Student: The target is a response regulatory domain-containing protein: MTGILLIDHDRPFAQRVGLACLERGIAVGIAENVCEGIRFLLDRPVSAVLVDSGLLRLPAVDQAKLFEAVAPGVPVVVLVSEEVPLPERVRYQVLGFQVLSKPFPVDDLVRKAEALTAAATIRPGR

The starting minibinder is: GILTIEVIFTPPDSDEEKTVIVRFDPDTETMTPEFRGGRLSKKQQSYGNFLALIALLRKGAPKSAARLLLPAIEEADQ

Here is the predicted structure of the unmutated complex.
């Protein structure tokens, strides 16, 4: 089973996500920044990437090119805080990201991760 | 042979055109970024190295080449 990658430096949050994924049998990798996330993706396939918007340091279009280049066809969910203006959220969506707005229950995130993992299993991957 | 990537870009915080050149030597497994177009801040170098990483991956360069560029990007964040 391919797992997911969470790119977030909020360690208590990442731990809660990791425990909830473990309870559902979902493998989860944790990276504290985008470079560590890219290193992870170069080593192994994942079914989805979940990334905190505050860690994205490129313009959104270049960020989309980066994830598509390193992990082609893998859905990327950008976790946006309340401070992110609506036009920026829409720009992520237009560029092909899925967007999830904070605050959200950890269970909602984990159910989304579970759905993305299940969808990848139905589509033969290589 | 040496794999060479050249990317011409304008940093988001500047109106000046810059160039990053990345050369990967598969025999020694080494990679050295080189910047042109005047002085670049570490942030501008990091941005250029990210664009070079995208170009490497799009051209199908070995993953070992892509991994070698990550420390240069990480160093600029210090």
């Amino acid at each position: 089973m391919t797992g997911i990658l969470l790119i977030d430096h909020d360690r208590p949050f990442a731990q809660r996500v990791g425990l909830a994924c473990l309870e559902r049998g979902i493998a989860v990798g944790i990276a504290e920044n985008v470079c560590e996330g890219i290193r992870f993706l170069l080593d192994r396939p994942v079914s989805a990437v979940l990334v905190d918007s505050g860690l994205l340091r490129l313009p959104a279009v270049d960020q989309a090119k980066l994830f598509e280049a390193v992990a082609p066809g893998v859905p990327v969910v950008v976790l946006v805080s309340e401070e992110v203006p609506l036009p920026e959220r829409v720009r992520y969506q237009v560029l092909g990201f899925q967007v999830l707005s904070k605050p959200f229950p950890v269970d909602d995130l984990v159910r989304k991760a579970e759905a993305l993992t299940a969808a990848a299993t139905i589509r033969p991957g290589r | 042979g040496i794999l060479t990537i050249e990317v011409i870009f304008t940093p988001p915080d500047s109106d000046e055109e810059k160039t990053v050149i990345v050369r990967f030597d598969p025999d020694t497994e080494t990679m050295t970024p080189e910047f042109r177009g005047g002085r670049l801040s570490k942030k501008q170098q990091s941005y250029g190295n990210f664009l070079a990483l995208i170009a490497l991956l799009r051209k199908g360069a070995p993953k070992s080449a892509a991994r070698l560029l990550l420390p240069a990007i990480e160093e600029a964040d210090q």

Tutor: All the structures and binding outcomes we discuss are computed predictions, not measurements.

Student: How should the binder mutation P33R rank against the starting design?

Tutor: About level, in the prediction. The binder's Pro33 sits on strand 3, where neither proline nor arginine keeps steady contact with the target. The starting design remains the current lead.

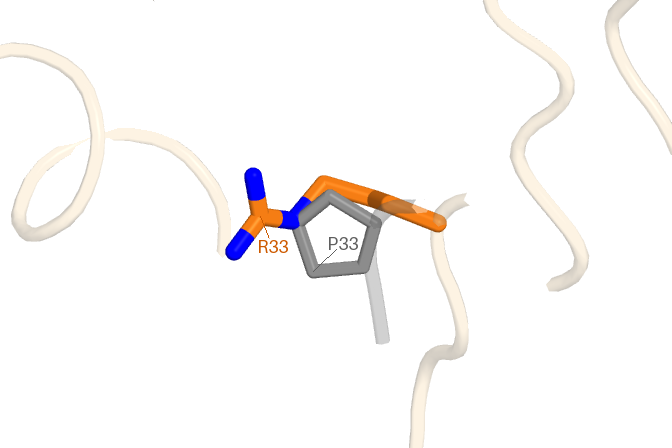
P33R, with the old side chain gray and the new one orange; target residues, blue in these close-ups, are too distant to appear here. The close-ups each come from a single predicted structure, whose polar contacts are dashed; the discussion ignores those that don't recur across predictions.

Student: So if I introduce L57N, does binding go down?

Tutor: Yes, predicted binding drops sharply. Leu57, on the binder's helix 1, rests against the target's Ala69 and Val70. Asparagine probably suits that nonpolar patch poorly, but this design cannot be placed reliably on the target, so its contacts are unknown.

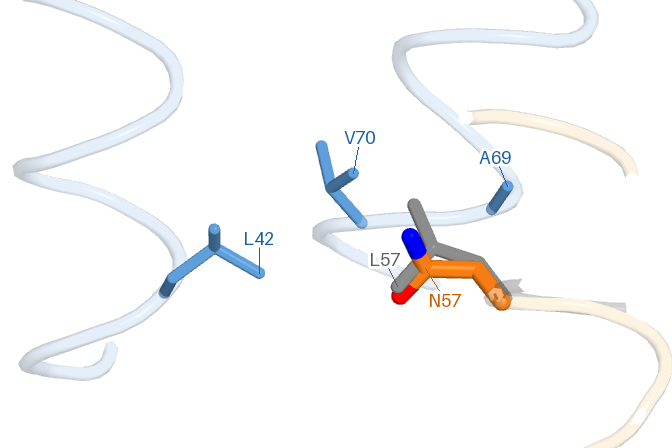
L57N beside target residues Leu42, Ala69 and Val70.

Student: Would you call K63F a stronger or weaker binder?

Tutor: Much weaker, as modelled. Lys63, on the binder's helix 2, lies against the target's Leu42. A rigid ring may not fit where the flexible lysine does, though the new complex is too uncertain to show that.

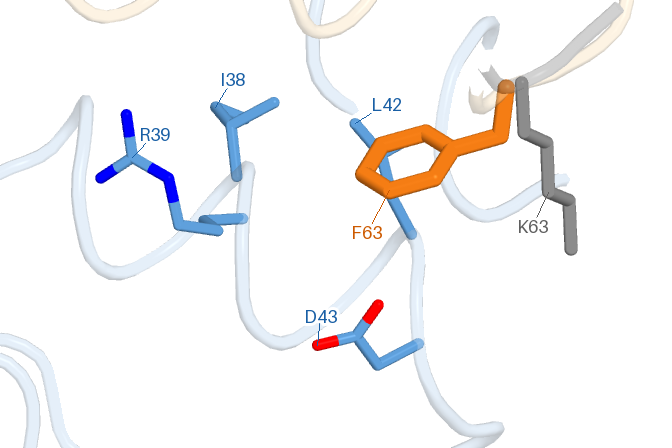
K63F overlaid on the earlier design's pose, with target residues Ile38, Arg39, Leu42 and Asp43.

Student: Is R67M better, worse or equivalent?

Tutor: Equivalent, by prediction. The binder's Arg67, on helix 2, touches the target's Leu42 and forms a salt bridge with its Asp43. Methionine gives up the bridge but lies against the target's Arg39 and Leu42, which may compensate.

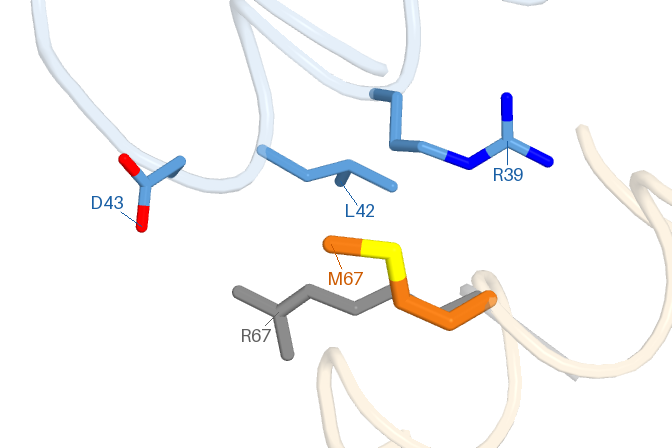
R67M with target residues Arg39, Leu42 and Asp43.

Student: Is P71D a poorer binder than the current lead?

Tutor: No, it is predicted to bind far better. The binder's Pro71 only grazes the target's Arg39, whereas aspartate forms a salt bridge with it. That charge pairing plausibly explains the gain, and removing a proline may also steady helix 2. Although the binder's Arg67 loses contact with the target's Leu42, this design becomes the current lead, and Asp71 carries forward.

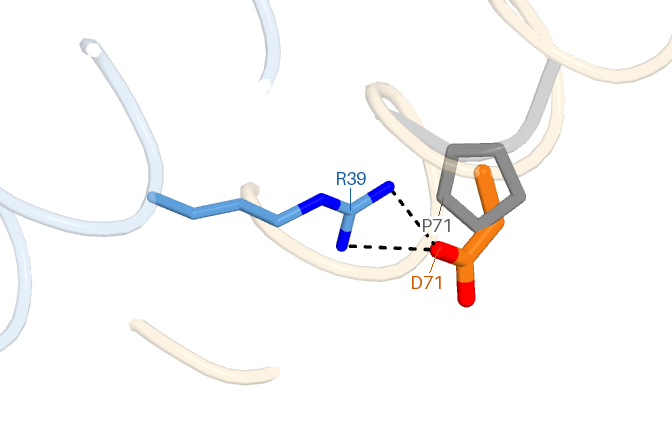
P71D with the target's Arg39.

Student: Does L51F strengthen or weaken the complex?

Tutor: Neither, in the model. Both side chains reach from helix 1 to the target's Asp62, so the ring finds no new partner. The binder's Tyr47 also loses its contact with the target's Pro59 and its hydrogen bond to Asp62, at no evident net cost. Leucine stays.

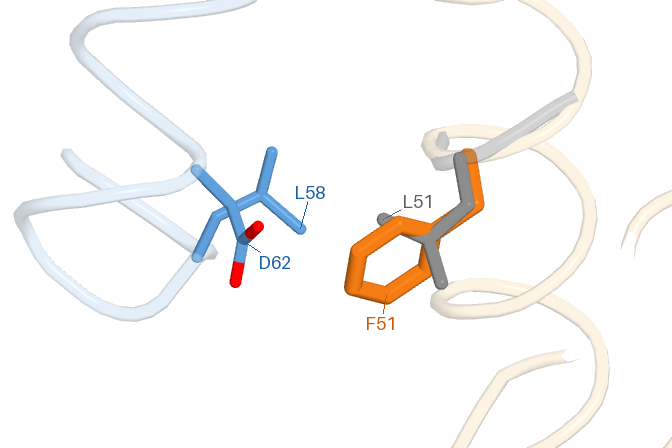
L51F with target residues Leu58 and Asp62.

Student: Where does I54V rank against the current lead?

Tutor: Below it in predicted binding. Ile54, on the binder's helix 1, sits against the target's Lys65 and Leu66. Valine keeps both partners, so the contacts alone don't explain the drop; being a carbon smaller, it may fill the space less snugly.

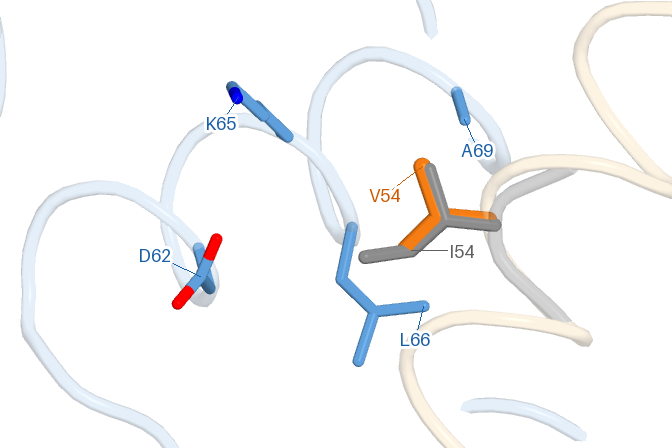
I54V with target residues Asp62, Lys65, Leu66 and Ala69.

Student: If I introduce F50Y, does binding go down?

Tutor: No, it is expected to hold steady. Phe50, on the binder's helix 1, meets the target's Cys35, Leu58 and Leu66. Tyrosine keeps both leucines, which may be enough, although the Cys35 contact goes, as does the salt bridge from the binder's Asp77 to the target's Arg57. The current lead keeps phenylalanine.

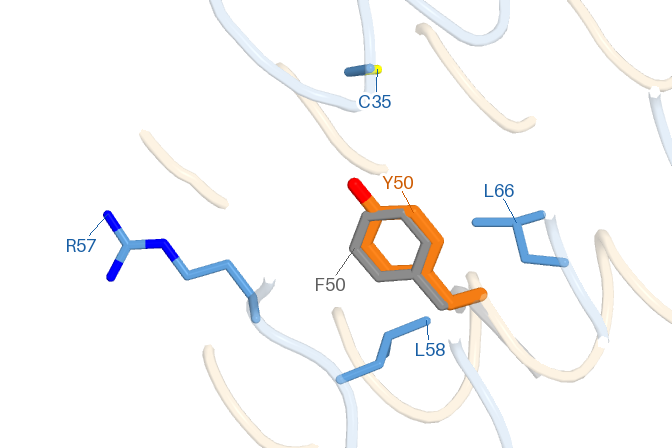
F50Y with target residues Cys35, Arg57, Leu58 and Leu66.

Student: Would I54Y make a stronger or weaker binder?

Tutor: Weaker, the prediction says. Tyrosine retains the target's Lys65 and Leu66 and adds Ala69, while the binder's Leu53 reaches the target's Ile38. However, the binder's Phe50 and Arg58 lose contact with the target's Leu66 and Lys65, respectively. The ring may crowd its neighbours. With valine also worse, this position seems to need a particular size and shape.

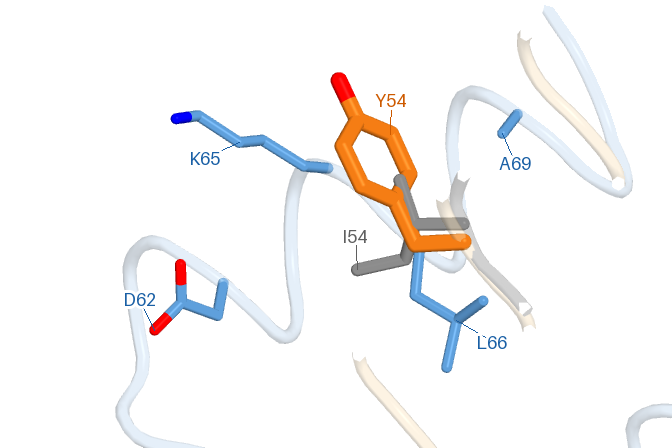
I54Y with target residues Asp62, Lys65, Leu66 and Ala69.

Student: How do you evaluate R67K: better, worse or equivalent?

Tutor: Equivalent, as computed. Lysine preserves the positive charge and the salt bridge to the target's Asp43, so it appears to do the same job. Arginine is retained.

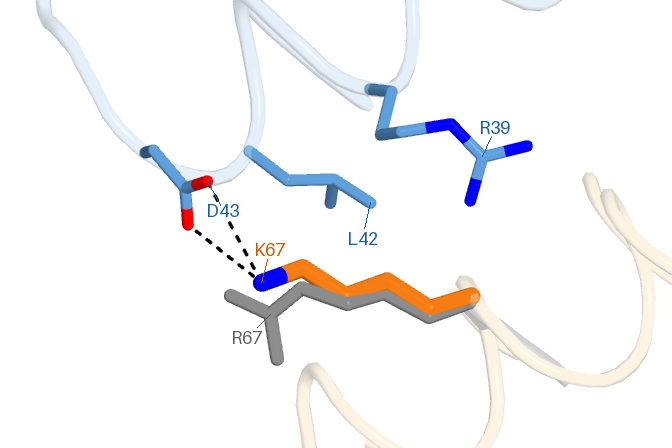
R67K with target residues Arg39, Leu42 and Asp43.

Student: Is F50L a poorer binder than the current lead?

Tutor: Yes, far poorer in the model. Leucine keeps the target's Leu58 but loses Cys35 and Leu66. Elsewhere, the binder's Pro12, Leu53 and Asp77 part from the target's Pro59, Leu66 and Arg57, respectively. Since tyrosine is tolerated, the reach of an aromatic ring seems to matter more than hydrophobicity alone.

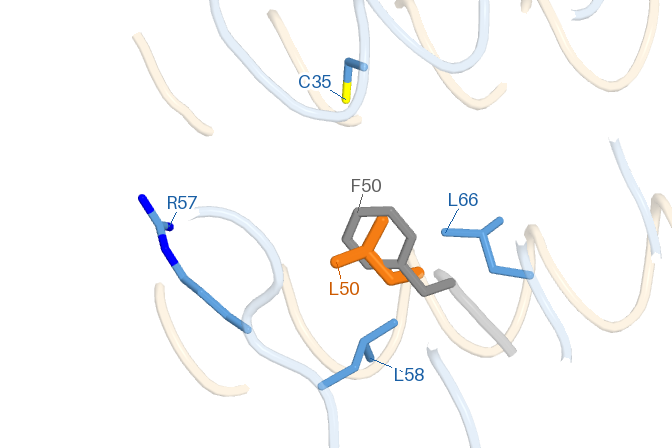
F50L with target residues Cys35, Arg57, Leu58 and Leu66.

Student: Does E74D strengthen or weaken the complex?

Tutor: It is predicted to do neither. Glu74, on the binder's helix 2, touches the target's Cys35 and pairs with its Arg39. The shorter aspartate loses Cys35 but keeps the salt bridge, and the binder's Leu70 gains a backbone hydrogen bond to that arginine. These changes may balance out, and glutamate stays.

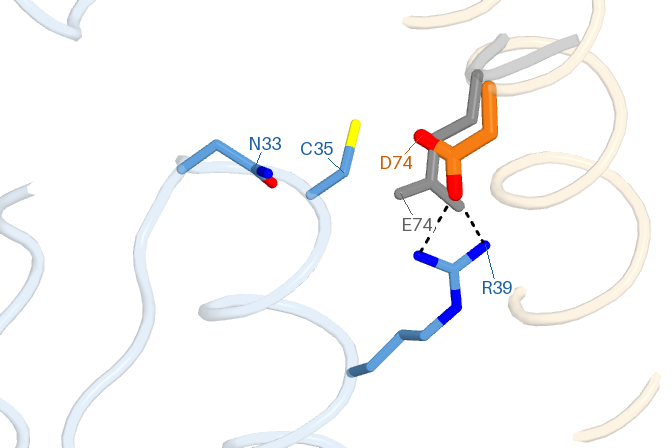
E74D with target residues Asn33, Cys35 and Arg39.

Student: How should Y47R rank against the current lead?

Tutor: Far below it, by prediction. Tyr47, on the binder's helix 1, lies against the target's Leu58, Pro59 and Asp62 and hydrogen-bonds to that aspartate. Arginine offers only a salt bridge to Asp62, and the binder's loop residue Pro12 also loses the target's Pro59. A charge pair apparently cannot replace the ring's fit against this target loop.

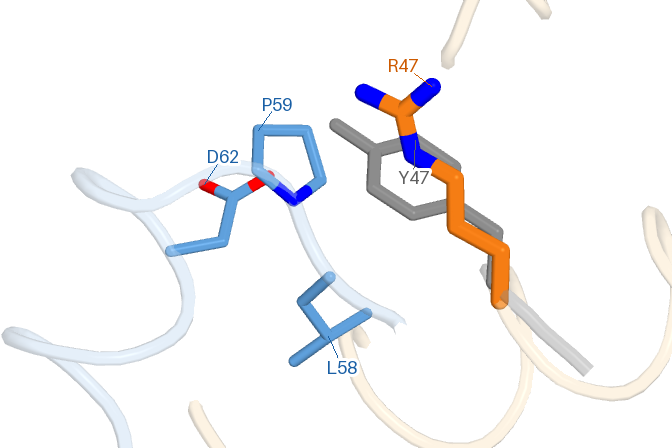
Y47R with target residues Leu58, Pro59 and Asp62.

Student: So with F50I, does binding go down?

Tutor: Yes, modelled binding drops. Like leucine, isoleucine holds only the target's Leu58. The binder's Leu51, Arg58 and Asp77 also lose the target's Asp62, Lys65 and Arg57, respectively. Again, a smaller aliphatic side chain seems unable to span the target's Leu58 and Leu66 as either ring does.

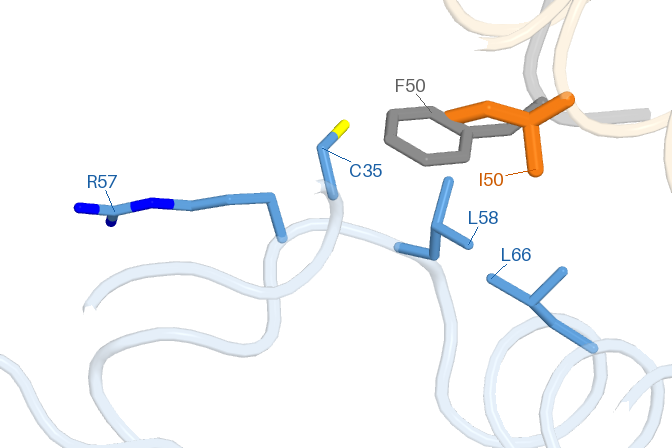
F50I with target residues Cys35, Arg57, Leu58 and Leu66.

Student: If N49L is made, is the result stronger or weaker?

Tutor: Stronger, in the prediction. Neither asparagine nor leucine at this helix 1 position touches the target consistently, so contacts don't explain it. Leucine favors helices more than asparagine does and might steady the stretch bearing the binder's Tyr47 and Phe50. This design becomes the current lead, carrying Leu49 alongside Asp71.

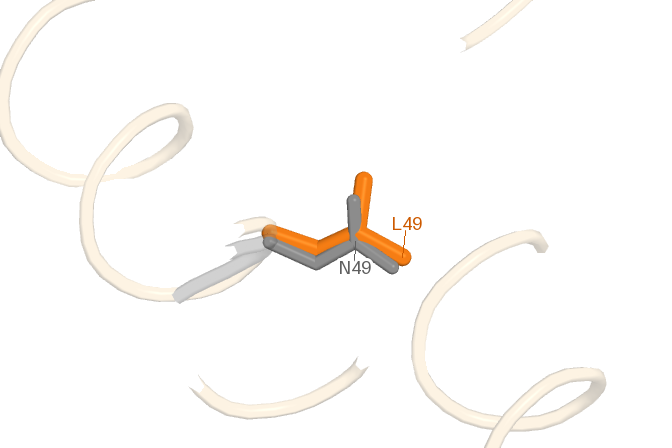
N49L, with no target residue near enough to draw.

Student: Is T4V better, worse or equivalent?

Tutor: Equivalent, as modelled. The binder's Thr4 is on strand 1, and swapping its hydroxyl for a methyl leaves it still without a lasting target contact. The mutation is not kept.

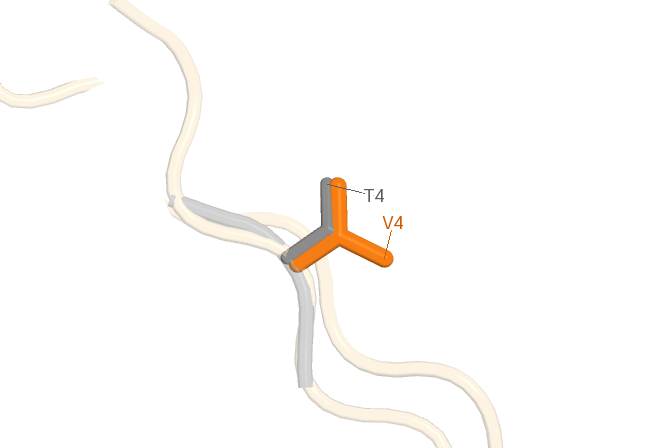
T4V, with no target residue near enough to draw.

Student: Does P33R, made on this current lead, give a poorer binder?

Tutor: No, the predicted binding is comparable. As before, neither side chain engages the target steadily from strand 3, and proline stays.

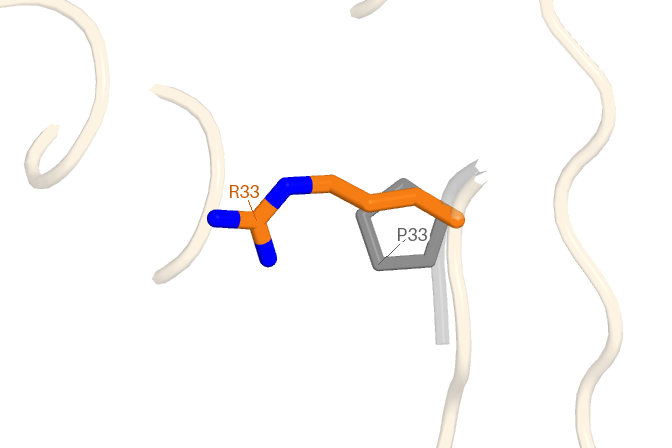
P33R, with no target residue near enough to draw.

Student: Does A66S strengthen or weaken the complex?

Tutor: Neither, by computation. Ala66, on the binder's helix 2, nestles against the target's Leu42, and so does serine, probably because it is similarly small. Alanine remains.

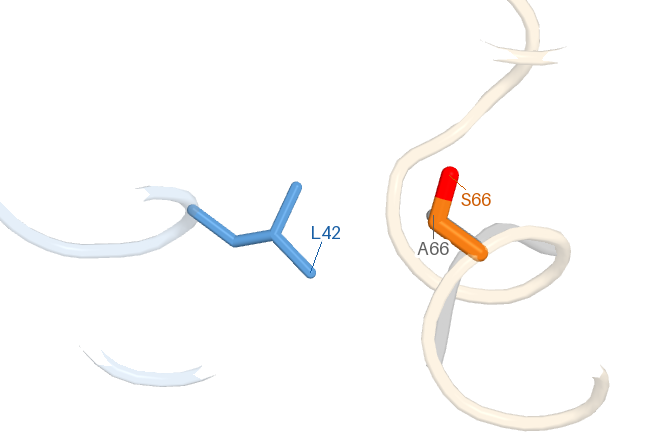
A66S with the target's Leu42.

Student: How should R58E rank against the current lead?

Tutor: Level with it, in the model. Arg58, on the binder's helix 1, lies along the target's Lys65, whereas glutamate merely brushes the target's Ala69. Reversing the charge yields no salt bridge with the lysine, and the original contact seems dispensable. The current lead is unchanged.

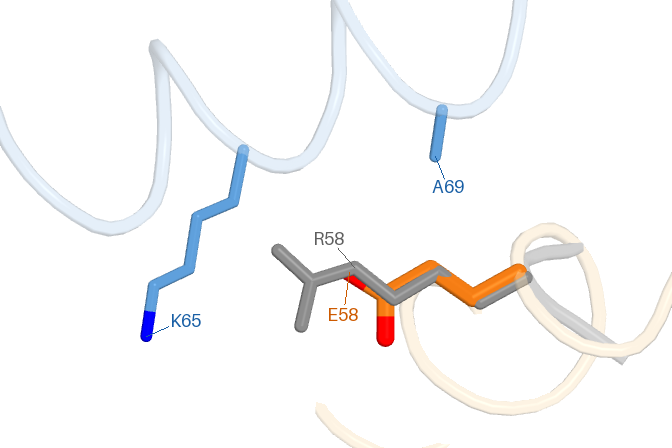
R58E with target residues Lys65 and Ala69.

Student: Which design is best overall?

Tutor: The one combining P71D and N49L. It is predicted to bind far better than the start, with a confidently modelled interface: GILTIEVIFTPPDSDEEKTVIVRFDPDTETMTPEFRGGRLSKKQQSYGLFLALIALLRKGAPKSAARLLLDAIEEADQ

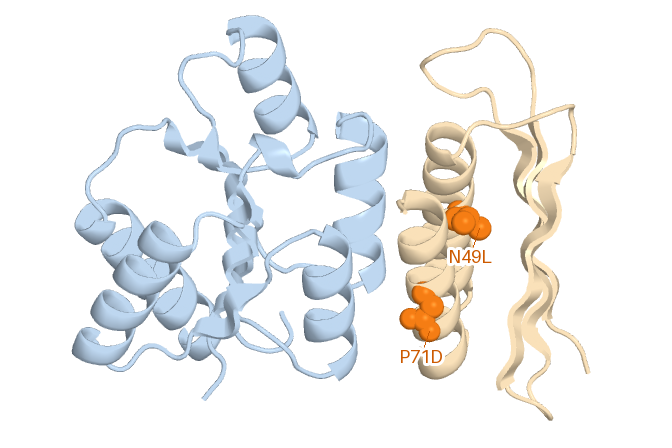
The final complex, with the target pale blue, the binder pale orange and the P71D and N49L side chains as orange spheres.

Student: What does this target want from a binder?

Tutor: The predictions favor close nonpolar packing from the binder's helix 1. That means Tyr47 against the target's Leu58, Pro59 and Asp62; an aromatic ring at position 50 spanning the target's Leu58 and Leu66; Ile54 against the target's Lys65 and Leu66; and Leu57 on the target's Ala69 and Val70. They also favor leucine at binder position 49, perhaps for helix support.

On helix 2, they favor acidic side chains at 71 and 74 facing the target's Arg39, with Lys63 kept beside the target's Leu42. Binder positions 51, 58, 66 and 67 tolerate the mutations tried, without predicted gain. The predictions argue against leucine or isoleucine at 50, valine or tyrosine at 54, polar asparagine at 57, bulky phenylalanine at 63, and trading the ring at 47 for arginine's salt bridge.